Scientist: The target is a DUF6916 domain-containing protein from Azospirillaceae: MLDIVTRDMFFPHLDKKWVLEDGGGGYLELTLVKADPMHRTKIALVQRMPFLLIFRGPSDKIANEGTYNLSHPIVGTIEGVNVVPTMDLMDPDYPGARYYQVIFC

The starting antibody Fv, numbered sequentially along each chain, is: VH: DVQLQESGPSLVKPSQTLSLTCSVTGDSVSKNFWSWIRKFPGNRLEYMGYVFSPEITFYNPSLKSRISITRDTSKNQYYLDLNSVTTEDTATYYCANSGLNYWGQGTLVTVSA VL: DIVLTQSPATLSVTPGNSVSLSCRASQSIEKQLHWYQQKSHESPRLLIKAVSTRLSGIPSRFSGSGSGTDFTLSINSVETEDFGMYFCQQYKSDNLTFGGGTKLEIK

Structure prediction before any mutation:
């Protein structure tokens, strides 16, 4: 499943809401704000172009680094996604927002 | 594999509430988005809406004042309630999972006096 | 609402021949389009995601193309099991819409 996921599955869904779910009933609503290709190295033996997703989350809830399910009602559910908190993007429209990254190699 | 099965009445009178149940096996209702779609006579499909949790729902604007989609995680079921039905609500109703890759078999509901 | 117009409404074909089914959107939906198959007395079956990504188990004779407003589902060498209804569906807007369908039938 994860090895067939591509950036093009996400880029059309910029600014749409996704749900991060921890397998135990905990969940967090996130907004996809970046879906960027990663042109890190030409020598990597990868089967897919690496890409980065950045999600914006609420200021009053936090997801720790871990493995989660990432769901959208139409795009579907991607299980076992590694999610890492990342730096604030300092968007003045979203003060105090928390940001998370997902990397697909 | 996820399996979905619709159940409920096949005949509903105008002005009443249409209530359907989707029973899910092979996945947890608490962990995913769950949709309702209907197909009218003449092969027109309409997306009705979804539920993830009581706080995360979507309803088609054409139905928003009449529709409710809820879930019961202890029974692993989710539900459609459509109020104030008319004969134009006669359709085959389907439940489906996130991504719409698993569908129930569908249940025909006729609205008739 | 984003209107999806499918043409032709009915397409008659002899098994072994190839066909193309058209879906046109009333405004750009980029690549946010799925294709479904529905045979008589069955539920819809998702064939192709995001214009061109075939689901596991879908035969390679099915392919999709397009971007923006014009989209095509191609079936190379139609088999008897392929007859039925085909629908496109957009998800660019939260108010999802389906096309009116194309009936693929034996000539």
């Amino acid at each position: 499943m994860l090895d067939i996921v591509t950036r093009d599955m996400f880029f059309p869904h910029l600014d749409k809401k996704w749900v991060l779910e921890d397998g135990g009933g905990g969940y967090l609503e996130l907004t996809l704000v970046k879906a960027d290709p990663m042109h890190r190295t030409k020598i990597a033996l990868v089967q897919r172009m690496p890409f980065l997703l950045i999600f914006r989350g609420p200021s009053d809830k936090i997801a720790n680094e871990g493995t989660y399910n990432l769901s959208h009602p139409i795009v579907g559910t991607i299980e076992g996604v590694n999610v890492v908190p990342t730096m604030d993007l300092m968007d003045p429209d979203y003060p105090g927002a928390r940001y998370y990254q997902v990397i697909f190699c | 594999d996820v399996q979905l099965q619709e159940s409920g009445p096949s005949l509903v009178k105008p002005s009443q509430t249409l209530s359907l149940t989707c029973s899910v096996t092979g996945d947890s209702v608490s962990k995913n988005f769950w949709s309702w779609i209907r197909k009218f006579p003449g092969n027109r499909l309409e997306y009705m809406g979804y539920v993830f949790s009581p706080e995360i729902t979507f309803y088609n604007p054409s139905l928003k004042s009449r529709i409710s989609i809820t879930r019961d995680t202890s029974k692993n079921q989710y539900y459609l309630d459509l109020n104030s039905v008319t004969t134009e609500d006669t359709a085959t109703y389907y439940c489906a999972n996130s991504g719409l890759n698993y569908w129930g078999q569908g249940t025909l509901v006729t609205v008739s006096a | 609402d984003i209107v999806l117009t499918q043409s032709p409404a009915t397409l008659s074909v002899t098994p072994g021949n190839s066909v193309s089914l058209s879906c046109r959107a009333s405004q750009s939906i980029e690549k946010q389009l799925h294709w479904y198959q529905q045979k008589s007395h069955e539920s819809p079956r998702l064939l192709i995601k995001a214009v061109s990504t075939r689901l596991s188990g879908i035969p390679s004779r099915f392919s999709g193309s397009g971007s923006g407003t014009d989209f095509t589902l191609s079936i190379n060498s139609v088999e008897t099991e392929d007859f039925g209804m085909y629908f496109c569906q957009q998800y660019k807007s939260d108010n999802l819409t389906f096309g009116g369908g194309t009936k693929l039938e034996i000539k």

Colleague: All structures and binding effects here are computed predictions, with no experimental measurements behind them.

Scientist: Take heavy S98→V, light Q89→F and light D94→Y. In the CDR3 loops, heavy S98 hydrogen-bonds to target H72 and T77, light Q89 grazes target I74, and light D94 forms a salt bridge with target K16.

Colleague: Computed binding goes down sharply, with no reliable pose. Valine lacks the hydroxyl and tyrosine the charge, so either loss could matter.

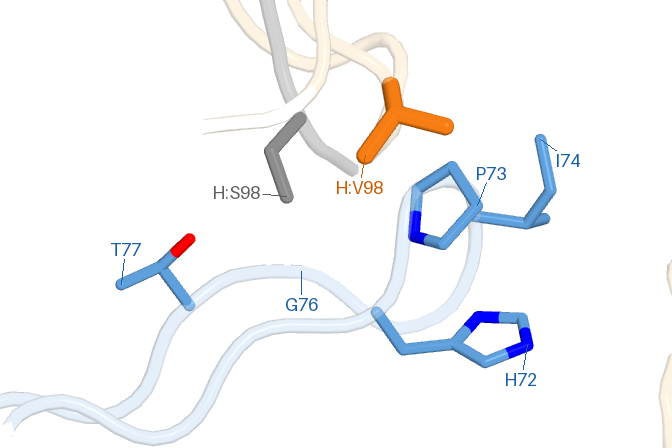
Heavy S98→V overlaid on the reference pose near target H72 and T77, with the old side chain gray, the new orange and target residues blue. In every panel, a dashed line is a polar contact in that particular model; some don't hold up in repeat predictions, and the text doesn't count them.

Scientist: What about heavy N32→L, light H34→I and light L96→H? Heavy N32, in CDR-H1, hydrogen-bonds to target T77; light H34 brushes target I74, and light L96 rests against it.

Colleague: This mutant is predicted to bind far more weakly, and its placement is uncertain. Removing a hydrogen bond while putting polar histidine beside a hydrophobic residue may be responsible.

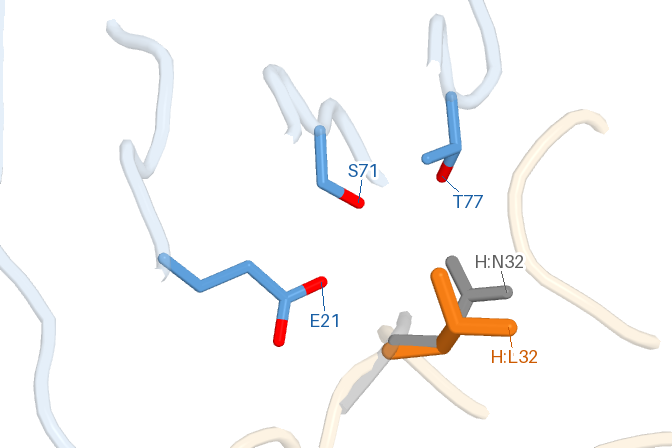
Heavy N32→L with target E21, S71 and T77.

Scientist: And heavy S53→D, I56→L and G99→L? The first two, in CDR-H2, touch target Y27, while heavy G99 shares a backbone hydrogen bond with target P73.

Colleague: Computed binding drops steeply, and no dependable complex emerges. Leucine may crowd the space glycine leaves, though no edit is isolated.

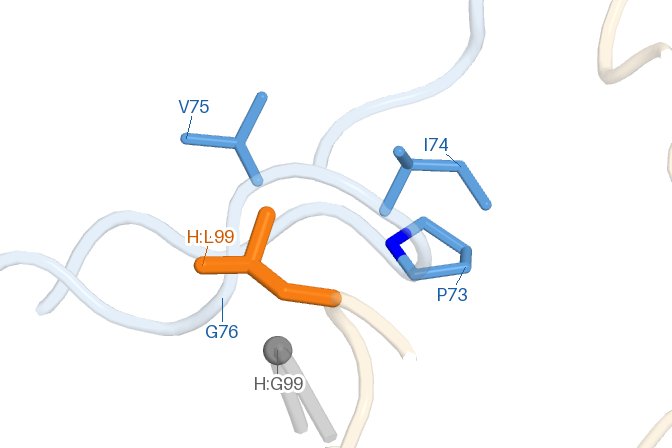
Heavy G99→L beside target P73 through G76.

Scientist: Suppose we make heavy F33→W, light Q89→T and light L96→M. Heavy F33 lies against target V19, S71, H72 and P73; both light residues reach target I74.

Colleague: Much weaker binding is predicted, without a trustworthy pose. Tryptophan could be too large for that site.

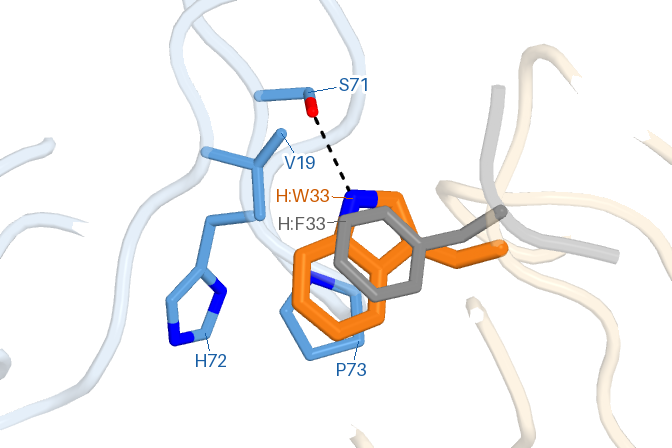
Heavy F33→W with target V19, S71, H72 and P73.

Scientist: How about heavy S98→K, heavy L100→Y and light K92→R? Heavy S98 bonds to target H72 and T77, heavy L100 contacts target I74, and the light K92 backbone bonds to target K16.

Colleague: Computed binding falls a long way, leaving the pose unresolved. Two larger CDR-H3 side chains may not fit against the target.

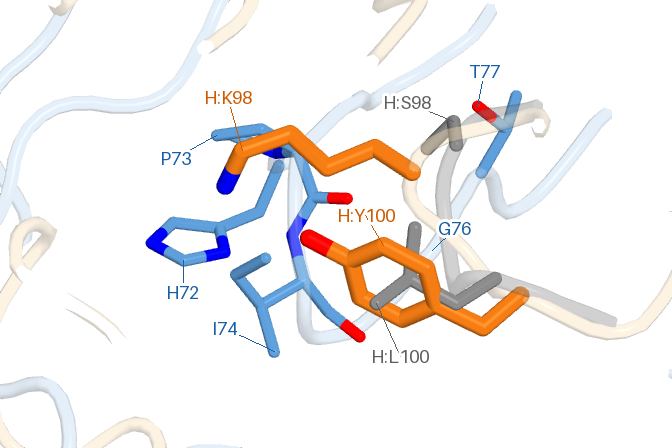
Heavy S98→K and L100→Y overlaid on the reference pose near target H72, I74 and T77.

Scientist: Consider heavy S53→A, light K49→W and light L96→Y. Heavy S53 hydrogen-bonds to target Y27, light framework residue K49 to the target V75 backbone, and light L96 touches target I74.

Colleague: Computed binding goes up, so this becomes the reference. Heavy A53 still touches target Y27. Light W49 keeps the backbone bond and adds target L2 and M9, while light Y96 covers target P73 and I74. Broader hydrophobic contact probably helps, but the edits share the credit.

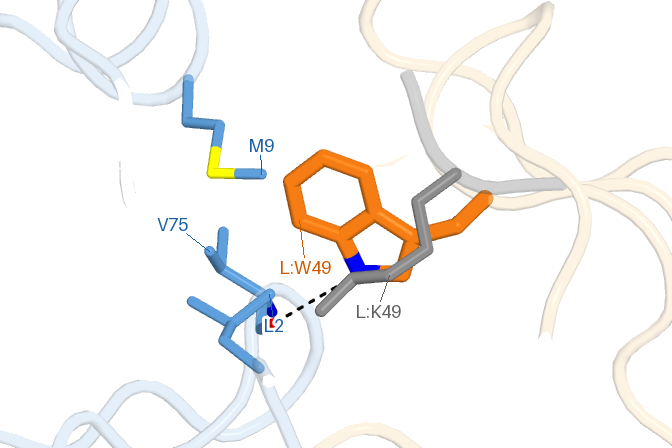
Light K49→W with target L2, M9 and V75.

Scientist: What does heavy L100→I do alone? The leucine sits against target I74.

Colleague: It is predicted to bind more tightly and is carried forward. Isoleucine only skims target P73 and I74, but the heavy K31 backbone gains hydrogen bonds to target S71 and T77. Branching nearer the backbone may reseat the neighboring loops.

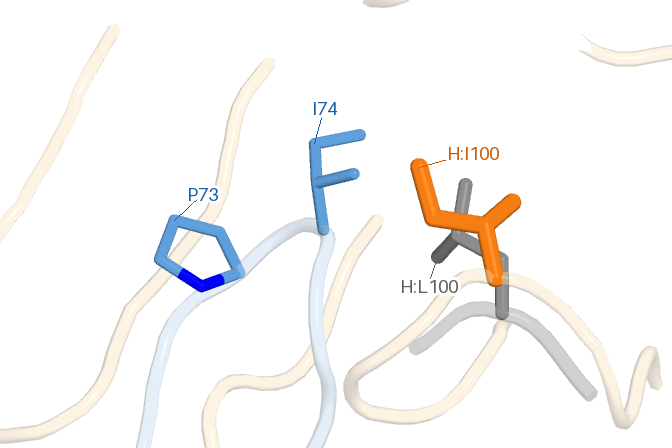
Heavy L100→I with target P73 and I74.

Scientist: And heavy S30→I? That CDR-H1 serine hardly reaches target E21.

Colleague: Computed binding goes down heavily. Isoleucine presses on target G24 and G25, and both heavy K31 backbone bonds disappear. The added bulk seems to displace the loop, despite contacts gained elsewhere.

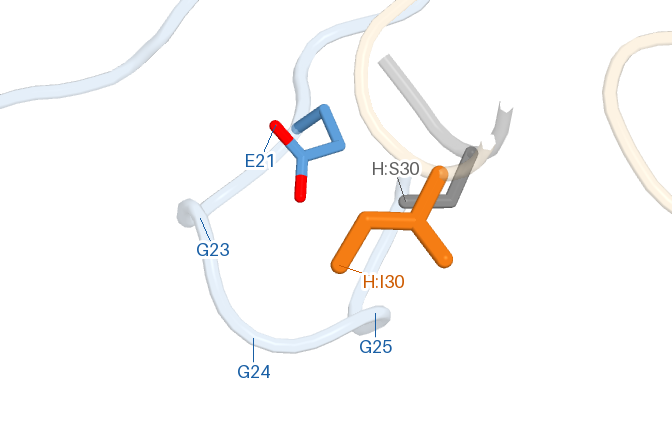
Heavy S30→I with target E21, G23, G24 and G25.

Scientist: Take heavy I100→L, light Q32→K and light L55→M. Heavy I100 skims target P73 and I74, light Q32 in CDR-L1 touches target P12, and light L55 in CDR-L2 meets target M1.

Colleague: The prediction is much weaker binding. Light K32 reaches target P12 and H13, but light M55 has no lasting contact. Heavy L100 returns to target I74 and the heavy K31 backbone bonds vanish, suggesting those bonds depend on isoleucine.

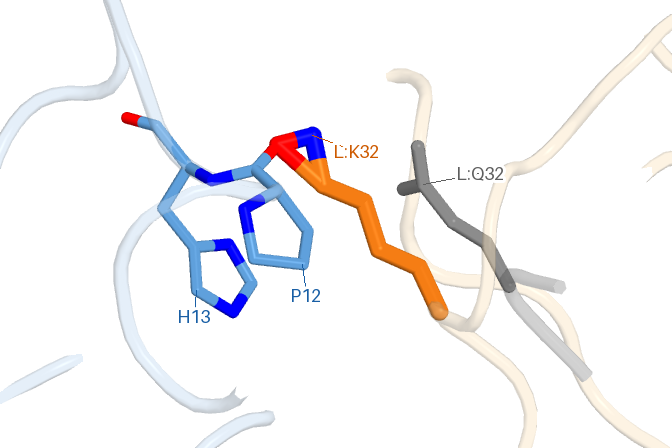
Light Q32→K with target P12 and H13.

Scientist: What about heavy F52→H, light Q32→K and light S56→G? Heavy F52 covers target V19, E21 and Y27, light Q32 touches target P12, and light S56 hydrogen-bonds to target M1 and D3.

Colleague: Computed binding goes down. Heavy H52 bonds to target S71 but leaves Y27, light K32 holds target P12, and light G56 loses both bonds. One new hydrogen bond may not repay those losses.

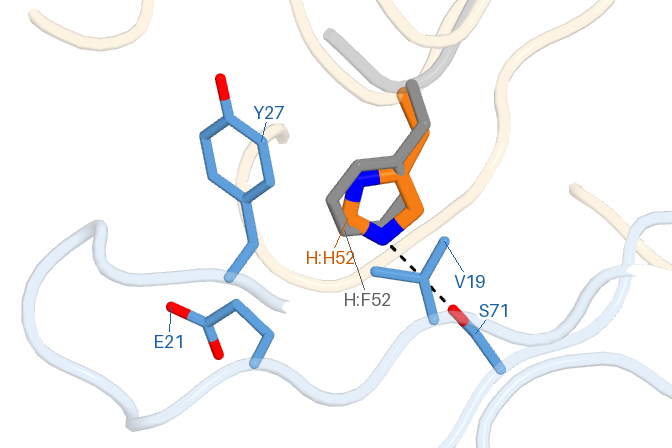
Heavy F52→H with target V19, E21, Y27 and S71.

Scientist: How does heavy G99→Q fare alone, given glycine's backbone bond to target P73?

Colleague: It is predicted to bind more weakly. Glutamine trades that bond for one to the target V75 backbone, and heavy S98 loses contact with target G76. A long side chain here probably shifts CDR-H3 unfavorably.

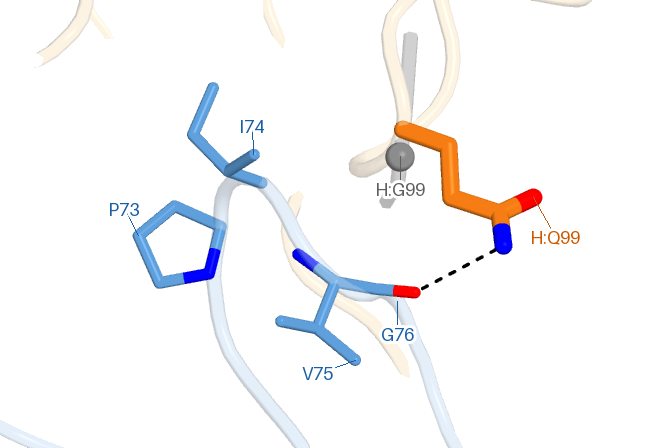
Heavy G99→Q beside target P73 through G76.

Scientist: Now heavy I100→V, light S56→D and light D94→Q. The originals respectively skim target P73 and I74, bond to target M1 and D3, and pair with target K16.

Colleague: Computed binding declines steeply. None of the replacements keeps a stable contact. Neutral glutamine cannot form the salt bridge, and aspartate may be repelled by target D3.

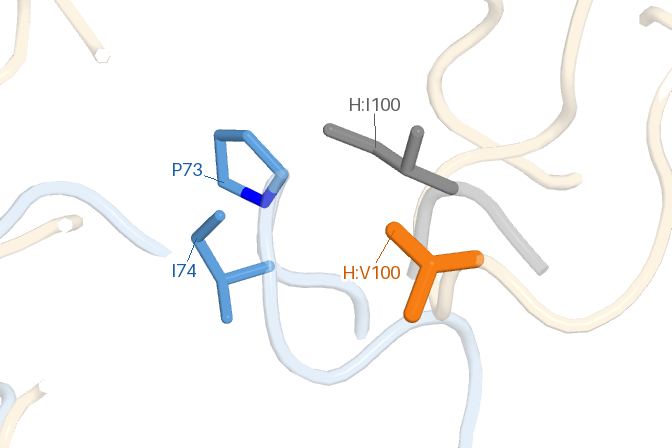
Heavy I100→V with target P73 and I74.

Scientist: And heavy Y50→L, heavy G99→P and light W49→K? Heavy Y50 rests on target P73, heavy G99 bonds to its backbone, and light W49 touches target M1, L2 and M9.

Colleague: This mutant is predicted to bind more tightly and becomes the reference. Heavy L50 retains target P73, heavy P99 meets target I74, and light K49 makes no persistent contact. Proline cannot donate glycine's hydrogen bond, but heavy S98 now bonds to the target P73 backbone. The compact ring may brace the loop, though the edits aren't separated.

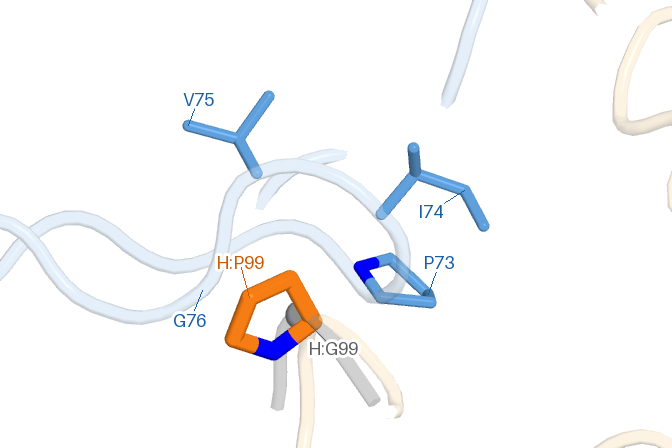
Heavy G99→P beside target P73 through G76.

Scientist: What about heavy A53→S, heavy F58→Y and light Q32→K? Heavy A53 touches target Y27, heavy F58 has no regular partner, and light Q32 hydrogen-bonds to the target P12 backbone.

Colleague: Computed binding goes down. Heavy S53 adds a bond to target Y27, heavy Y58 stays unengaged, and light K32 keeps the bond to target P12. Heavy P99 loses target I74, but the contacts offer no clear cause.

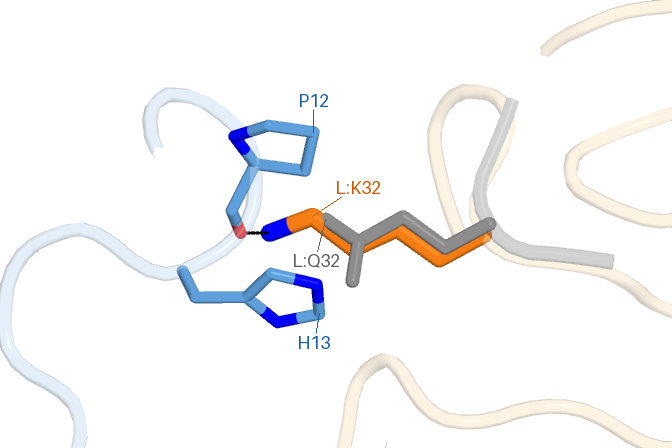
Light Q32→K with target P12 and H13.

Scientist: Consider heavy N32→L, light K92→L and light D94→I. Heavy N32 bonds to target T77, and both light residues engage target K16.

Colleague: Far weaker binding is predicted, with no credible pose. Hydrocarbon side chains replace neither the asparagine's hydrogen bond nor the salt bridge, which likely matters.

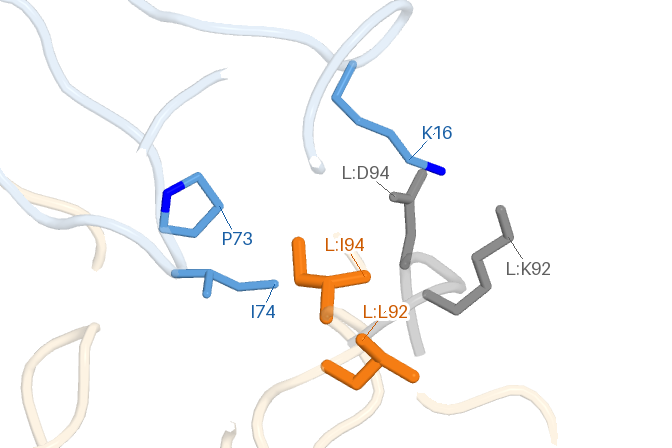
Light D94→I and K92→L with target K16, P73 and I74.

Scientist: How about heavy S30→H, heavy P54→Y and light Y96→L? Heavy S30 and P54 just reach target E21 and Y27 respectively, while light Y96 covers target P73 and I74.

Colleague: Computed binding goes down greatly, and the pose is unreliable. Bulk at heavy 30 may again interfere, but losing the proline or the aromatic ring could too.

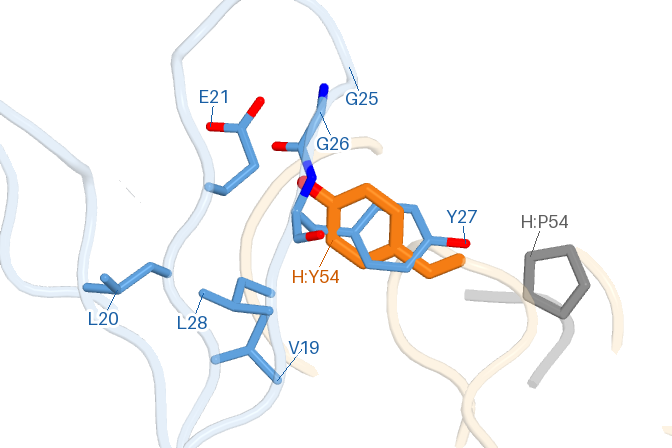
Heavy P54→Y overlaid on the reference pose near target V19, E21 and Y27.

Scientist: And heavy F33→L, heavy E55→W and light H34→Y? Heavy F33 spans target V19 and S71 through P73, heavy E55 hydrogen-bonds to target Y27, and light H34 brushes target I74.

Colleague: The mutant is predicted to bind much more weakly, with no settled placement. Leucine may underfill the phenylalanine site, while the new rings could crowd theirs.

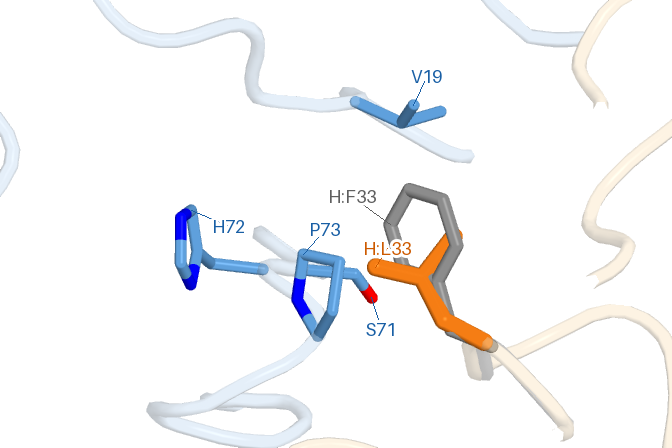
Heavy F33→L overlaid on the reference pose near target V19, S71, H72 and P73.

Scientist: Which design comes out best overall?

Colleague: The one carrying heavy Y50→L, S53→A, G99→P and L100→I with light L96→Y. Its modelled interface is confident, and its computed binding is far above the start: VH: DVQLQESGPSLVKPSQTLSLTCSVTGDSVSKNFWSWIRKFPGNRLEYMGLVFAPEITFYNPSLKSRISITRDTSKNQYYLDLNSVTTEDTATYYCANSPINYWGQGTLVTVSA VL: DIVLTQSPATLSVTPGNSVSLSCRASQSIEKQLHWYQQKSHESPRLLIKAVSTRLSGIPSRFSGSGSGTDFTLSINSVETEDFGMYFCQQYKSDNYTFGGGTKLEIK

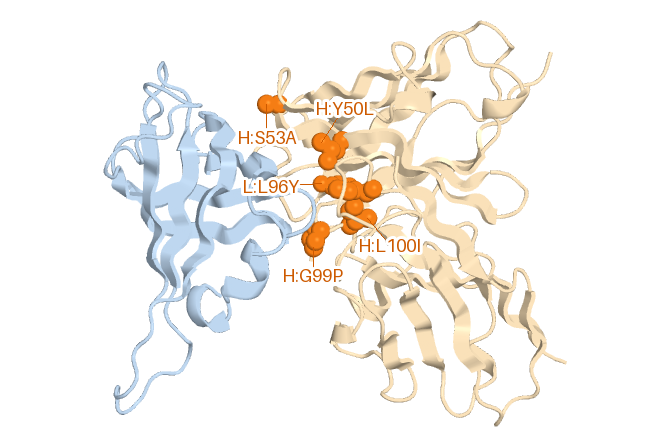
The final complex, with the target pale blue, the binder pale orange and side chains that differ from the start as orange spheres.

Scientist: So what does this target want from a binder?

Colleague: The predictions favor hydrophobic cover for target P73 and I74, from heavy F33, L50 and P99 and light Y91 and Y96, and for target V19 and Y27, from heavy F52 and I56. Around these they favor polar partners: heavy N32 for target T77, heavy S98 for the target P73 backbone, heavy E55 for target Y27, light Q32 for the target P12 backbone and acidic light D94 for target K16.

Single edits support isoleucine over leucine at heavy 100, and avoiding bulk at heavy 30 or a long side chain at heavy 99. Combined edits suggest, less firmly, that the predictions disfavor resizing heavy F33, placing lysine at light 32, or giving up the polar side chains of heavy N32, heavy S98 and light D94.